Interviewer: A tryptophan on a helix stands out among the leucines of this site on a bacterial SCP2 domain-containing protein. Our binder is a nanobody, numbered sequentially along its chain.

Target: MAEVKVKEGEELNGLGVILKETMDKNLQDPGKYRAVEKLNASVVIRETSSRVAVTLHFRRGEIEIQNDAIERPTAYQEAGFENLAYISSGQLSPTWALLTGKMRVRGNLLTLLKISRIMVLKG

Starting binder: EVQLVESGGGLVQPGGSLRLSCAASGFTFRLYILAWYRQAPGKGRELVAGIVDEDFTAYADSVKGRFTISRDNAKNTLYLQMNSLRPEDTAVYYCAATAFNDDDSGSVFDYWGQGTLVTVSS

A model of the two together, with the target as the first chain:
Amino acid sequence: MAEVKVKEGEELNGLGVILKETMDKNLQDPGKYRAVEKLNASVVIRETSSRVAVTLHFRRGEIEIQNDAIERPTAYQEAGFENLAYISSGQLSPTWALLTGKMRVRGNLLTLLKISRIMVLKG
Amino acid sequence: EVQLVESGGGLVQPGGSLRLSCAASGFTFRLYILAWYRQAPGKGRELVAGIVDEDFTAYADSVKGRFTISRDNAKNTLYLQMNSLRPEDTAVYYCAATAFNDDDSGSVFDYWGQGTLVTVSS
């Protein structure tokens, strides 16, 4: 079974716990797993108010999560708690959020959109 | 020089259909995020639909299921197919384009067309 691995020695912050839980559920769907399995990228996700962040490492079929932002990720996404929750629950399309400024992004946009398929519980 | 030219607007009865086109030039079309906005009389401009590529589209709730955004990269043309039109869809429709800017926090469209009027009326 595919699952997101926690970086050795780390205890995930609250954002990381929620993201890992959501992604682990989604990765049980073979179609969603295939959407990300060929990625080789690092992605930072940050909550705007608290500044809490995690980094996701996609290594061609292996996914690792760690606390905090790395300096030069392939892609970076920042959104407020409410918008992250709406995206996770399927109430807000990640593409719509991008287009309306409900999240800030830098770097490889298509990578961010591809990984959004495993961050939404609805499916 | 970047140009976006909308066409296909007109007068149509409620329940009818129209297809809007936006011909683009002056930039590498396939590398841009594209959108349709509209502005009804006395209201602000609002996002109707956007497309990053054929797999990533999004729609305002008021038009979901009735409107379809698409792009033809070979013809440098953006489309909006509008079905089941309602009087509240009456507006000037604008084509917009932007490259992804890794220095910005929000969705700001750099280039805009002059608009095409759609009137839905009995």

How do they meet?

Designer: Every structure and outcome here is computed, with no binding measured. Binder L47, A58 and A60 gather around that tryptophan, W96. In CDR2, V52 meets target L113, and F56 lies across target L110, L113, K114 and R117. Binder I33 and F100 rest against target L109.

Interviewer: Does binding survive A58V intact?

Designer: No, it is predicted to weaken sharply. The CDR2 alanine nestles against target T95 and W96, whereas the valine design cannot be placed reliably. A branched side chain may fit poorly in this setting. The start remains the current lead.

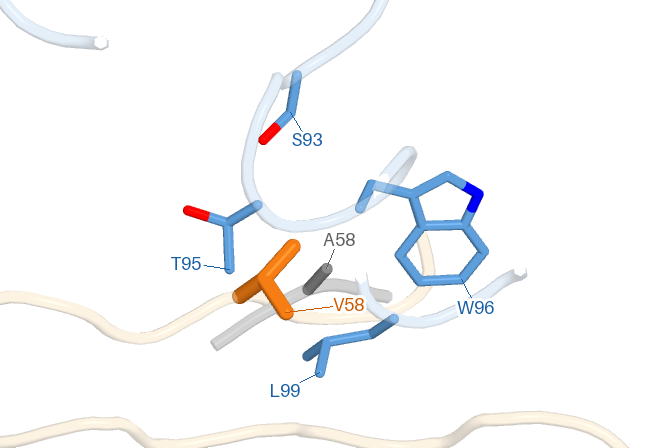
A58V beside target T95, W96 and L99, with the old side chain gray, the new one orange and target residues blue. These views use one predicted model apiece and draw its polar contacts as dashes; a bond that most other predictions lack is treated as absent in the text.

Interviewer: Should F56L be considered a gain-of-binding edit?

Designer: No, predicted binding falls steeply. Phenylalanine spans the target helix from L110 to R117, but leucine yields no dependable arrangement. Both are hydrophobic, so the ring's breadth probably matters.

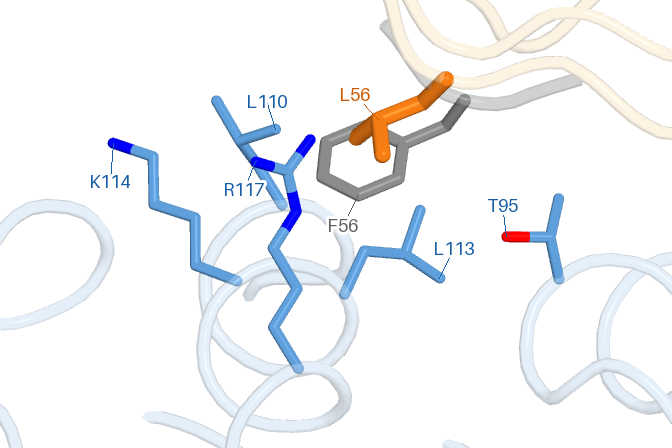
F56L with target L110, L113, K114 and R117.

Interviewer: Would D55R with F109I likely compromise the binder's hold?

Designer: Yes, the modelled hold weakens. Binder position 55 goes from grazing target R117 to grazing K114, binder 109 loses its light touch on target L99, and binder S105 stops resting against target R104. Repulsion between positive charges could contribute, but either edit may be responsible.

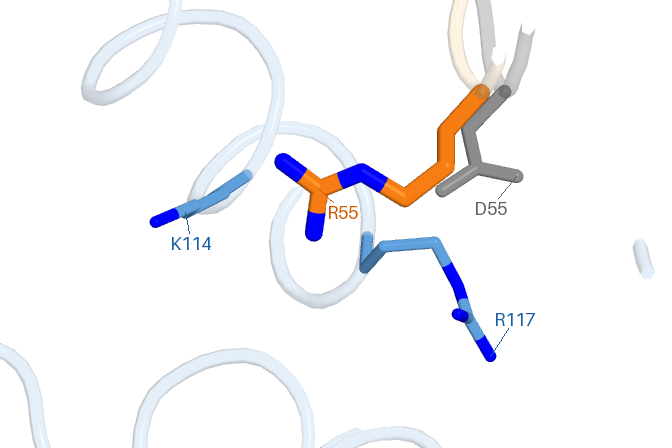
D55R near target K114 and R117.

Interviewer: Could G50L with F109Y cost the binder some grip?

Designer: Yes, the predicted grip loosens drastically. Both original residues skim target L99, and the edited binder finds no reliable placement. Leucine may need room that glycine leaves free, though tyrosine could also be at fault.

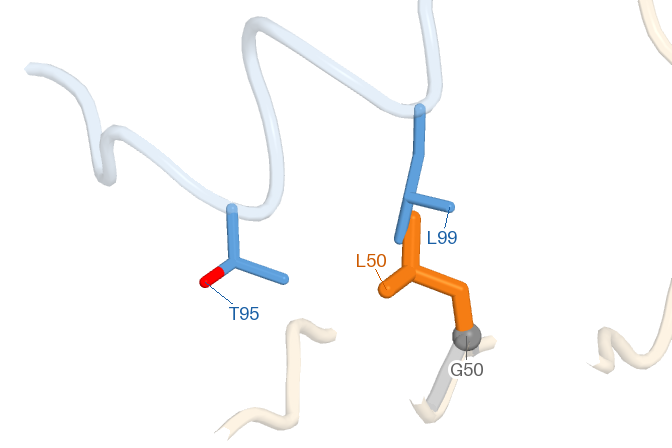
G50L overlaid on the earlier pose, near target T95 and L99.

Interviewer: Following F100L, how does the binder compare with the current lead?

Designer: It is expected to bind comparably, so the lead stands. This CDR3 position trades packing against target L109 for a hydrogen bond between their backbones, and binder N101 bonds to the backbone of target N108. The gains and loss may cancel.

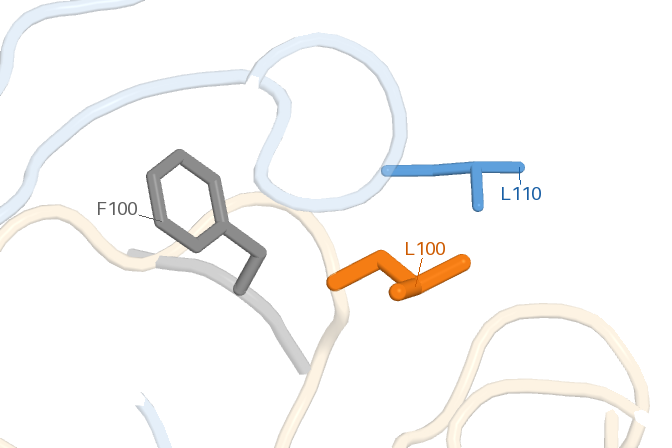
F100L near target L110, with the old binder overlaid on the new pose.

Interviewer: Can you tell me whether G50Y with D55L improves or worsens binding?

Designer: It greatly worsens predicted binding. Binder G50 and D55 only brush target L99 and R117, respectively, yet replacing them leaves no trustworthy complex. Crowding at position 50 is again plausible, without being isolated.

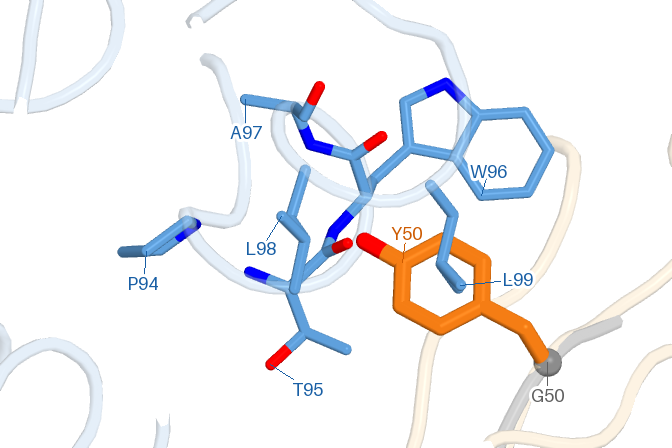
G50Y overlaid on the earlier pose, beside target T95, W96 and L99.

Interviewer: Does binding survive S105F intact?

Designer: Yes, and it is predicted to improve, making this design the current lead. The CDR3 serine hydrogen-bonds to target R104; phenylalanine instead settles against target L98 and V105. Binder D104 takes over target R104 with packing and a salt bridge. Covering nonpolar surface while keeping the arginine partnered probably helps.

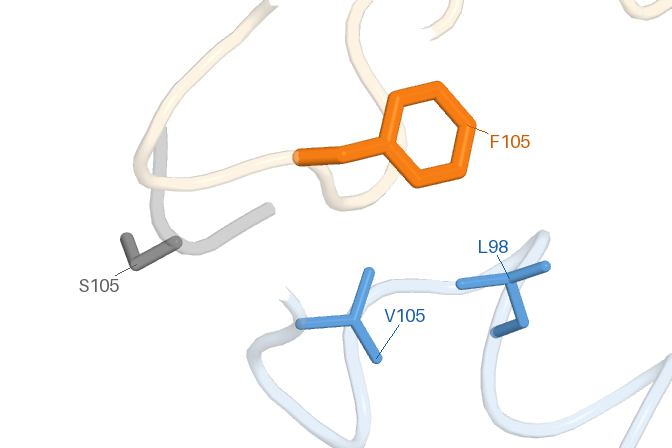
S105F with target L98 and V105, the old binder overlaid on the new pose.

Interviewer: Should I33F count as a gain-of-binding edit?

Designer: No, it loses predicted binding. The CDR1 ring keeps isoleucine's contact with target L109 and reaches target L98. However, binder F105 loses that same leucine, and binder D104 stops packing against target R104. The rings may compete for one patch.

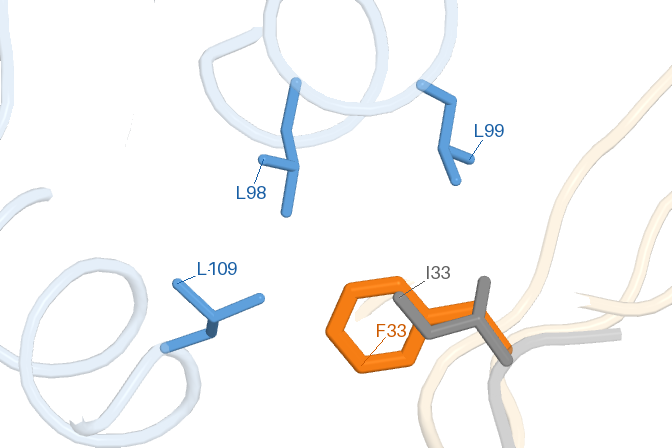
I33F among target L98, L99 and L109.

Interviewer: Would G106H with S107R likely compromise the hold?

Designer: Unlikely; the computed hold stays about the same, and neither edit is kept. The glycine skims target G101 and the serine leans on target T100, while their replacements find no lasting partner. Binder D104 also loses its packing and salt bridge with target R104, suggesting these contacts are dispensable.

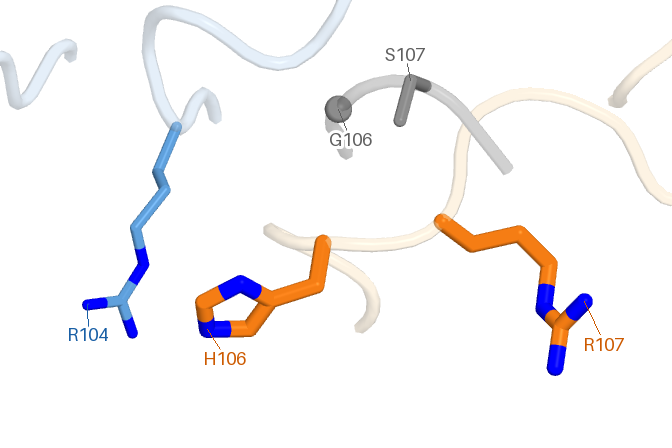
G106H and S107R with target R104, the old binder overlaid on the new pose.

Interviewer: Could Y59F cost some grip?

Designer: No, the modelled grip stays much as before. Either ring only grazes target W96, so the hydroxyl seems to add little. The current lead keeps tyrosine.

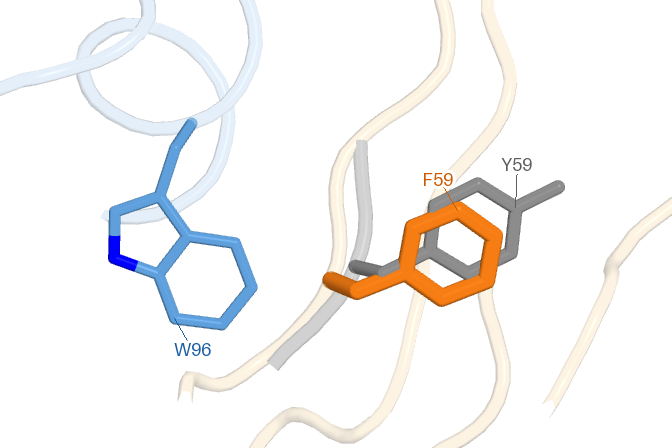
Y59F beside target W96.

Interviewer: Following F100L with D102R, how does the binder compare?

Designer: It is predicted to bind better and becomes the current lead. Binder F100 lies against target G107, N108 and L109; leucine instead meets target L110 and bonds backbone to backbone with L109. Binder position 102, previously without a steady partner, makes a similar bond with target G107 and leans on L109.

Elsewhere, binder F109 settles onto target L99, while binder V52 leaves target L109 and binder D104 gives up its salt bridge. Backbone pairing may anchor CDR3. F100L alone looks neutral in the starting design, but the loop now differs, so credit stays with the pair.

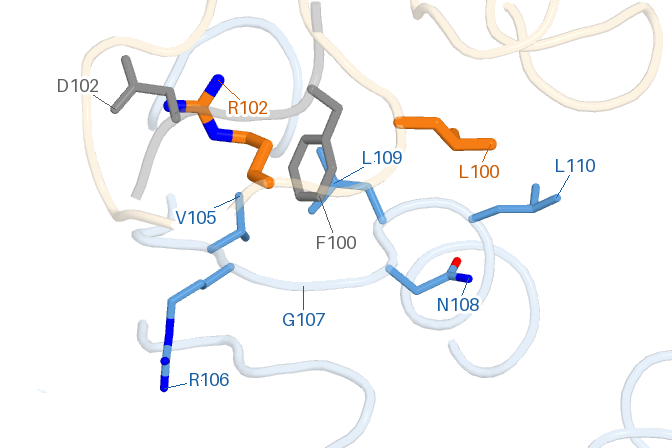
F100L and D102R along target G107, N108, L109 and L110.

Interviewer: Does T57I with S107G improve or worsen binding?

Designer: It improves predicted binding, and both edits join the current lead. Binder position 57 skims target T95 either way. Unlike the unengaged serine, the new glycine brushes target L98 through G101, and binder D104 regains its salt bridge to target R104. Glycine may let the loop settle, though neither edit is isolated.

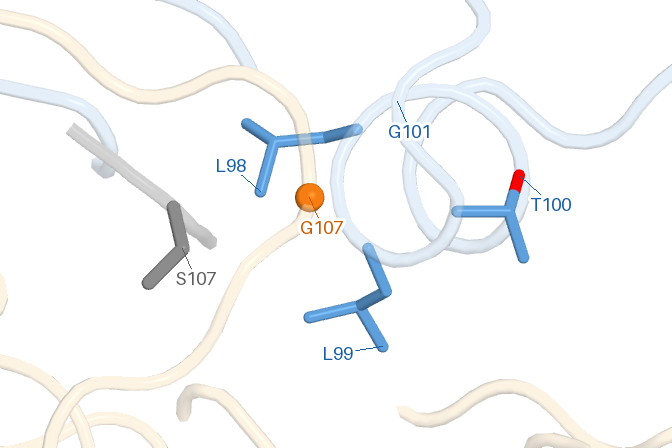
S107G near target L98 through G101, the old binder overlaid on the new pose.

Interviewer: Does binding survive F56N with D103E intact?

Designer: No, it is expected to weaken. Of the ring's helix contacts, asparagine keeps only target L113, while binder position 103 remains peripheral around target R106. Binder D104 gains packing on that arginine, but binder R102 loses its bond to target G107 and binder F105 its packing on target V105. Given F56L, the missing ring is the likelier cause.

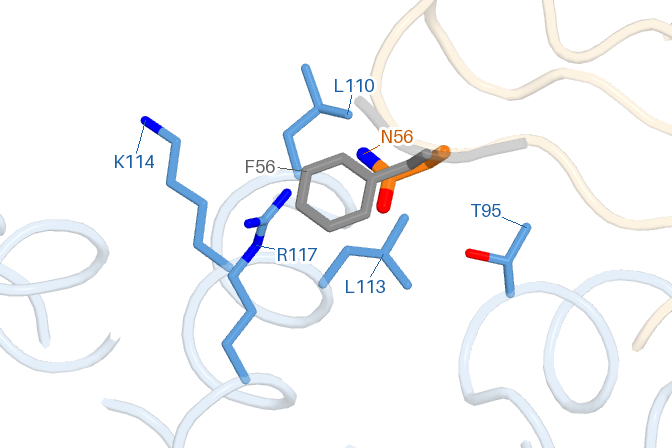
F56N with target L110, L113, K114 and R117.

Interviewer: Should A58T with L100K be considered a gain-of-binding design?

Designer: No, the predicted effect is neutral, and the lead stands. Threonine keeps alanine's contacts with target T95 and W96, and binder I33 gains target L99. Lysine preserves the backbone bond to target L109, which needs no particular side chain. Threonine is about valine's size, so bulk alone cannot explain A58V; polarity or the remodelled CDR3 may matter.

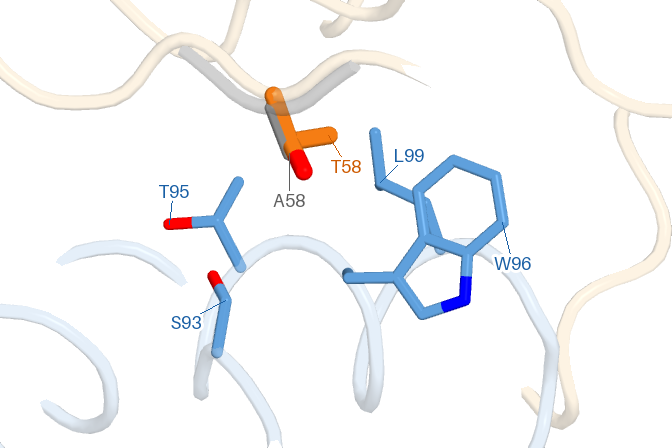
A58T beside target S93, T95, W96 and L99.

Interviewer: Would I33K likely compromise the hold?

Designer: Yes, the predicted hold weakens. Lysine still lies against target L109, but binder R102 loses its backbone bond to target G107. A charge probably sits poorly among these leucines.

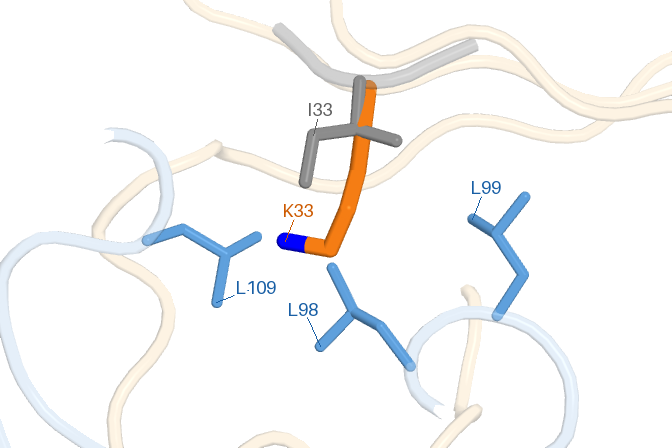
I33K among target L98, L99 and L109.

Interviewer: Could A58Y with L100V cost some grip?

Designer: Yes, the computed grip loosens greatly. Tyrosine still meets target T95 and W96, but binder A60 loses the tryptophan. Valine retains the backbone bond to target L109 and adds packing on L110, while binder N101 bonds to target N108's backbone. Tyrosine may disturb the fit, though these contacts hardly explain so large a drop.

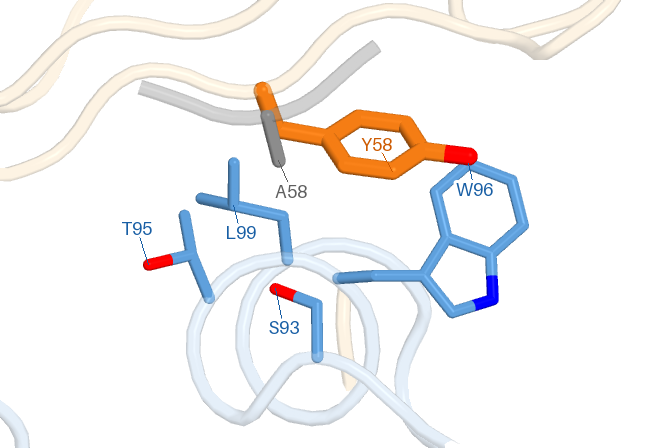
A58Y beside target S93, T95, W96 and L99.

Interviewer: Which design ranks highest overall?

Designer: The one carrying T57I, F100L, D102R, S105F and S107G. It is predicted to bind far better than the start, with a confidently modelled interface.

Final binder: EVQLVESGGGLVQPGGSLRLSCAASGFTFRLYILAWYRQAPGKGRELVAGIVDEDFIAYADSVKGRFTISRDNAKNTLYLQMNSLRPEDTAVYYCAATALNRDDFGGVFDYWGQGTLVTVSS

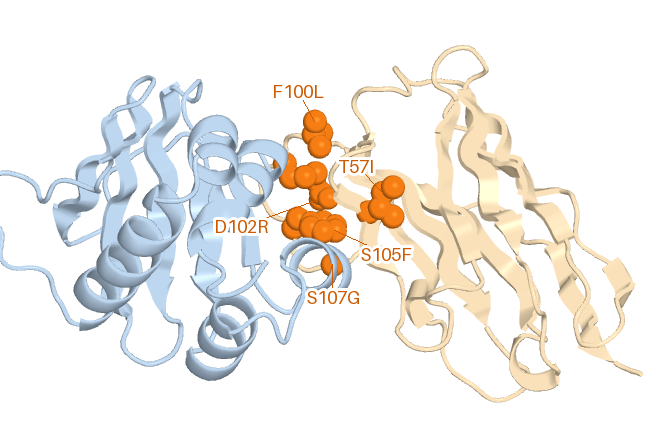
The whole final complex, with the target pale blue, the binder pale orange and side chains that differ from the start as orange spheres.

Interviewer: What does this target want from a binder?

Designer: The predictions favor fitted hydrophobic packing: binder F56 across the helix around target L113, binder F105 on target L98 and V105, and binder I33 on target L109. Around target W96, they favor keeping binder L47 and A60, with alanine or possibly threonine at 58.

In CDR3, they favor backbone bonds from positions 100 and 102 to target L109 and G107. Leucine and arginine serve there, with some latitude at 100, and glycine at binder 107 may help.

They disfavor losing the binder's ring at 56, or placing phenylalanine or lysine at 33 or valine at 58. Bulk at 50, tyrosine at 58 and D55R with F109I also look risky, although that evidence comes only from paired edits.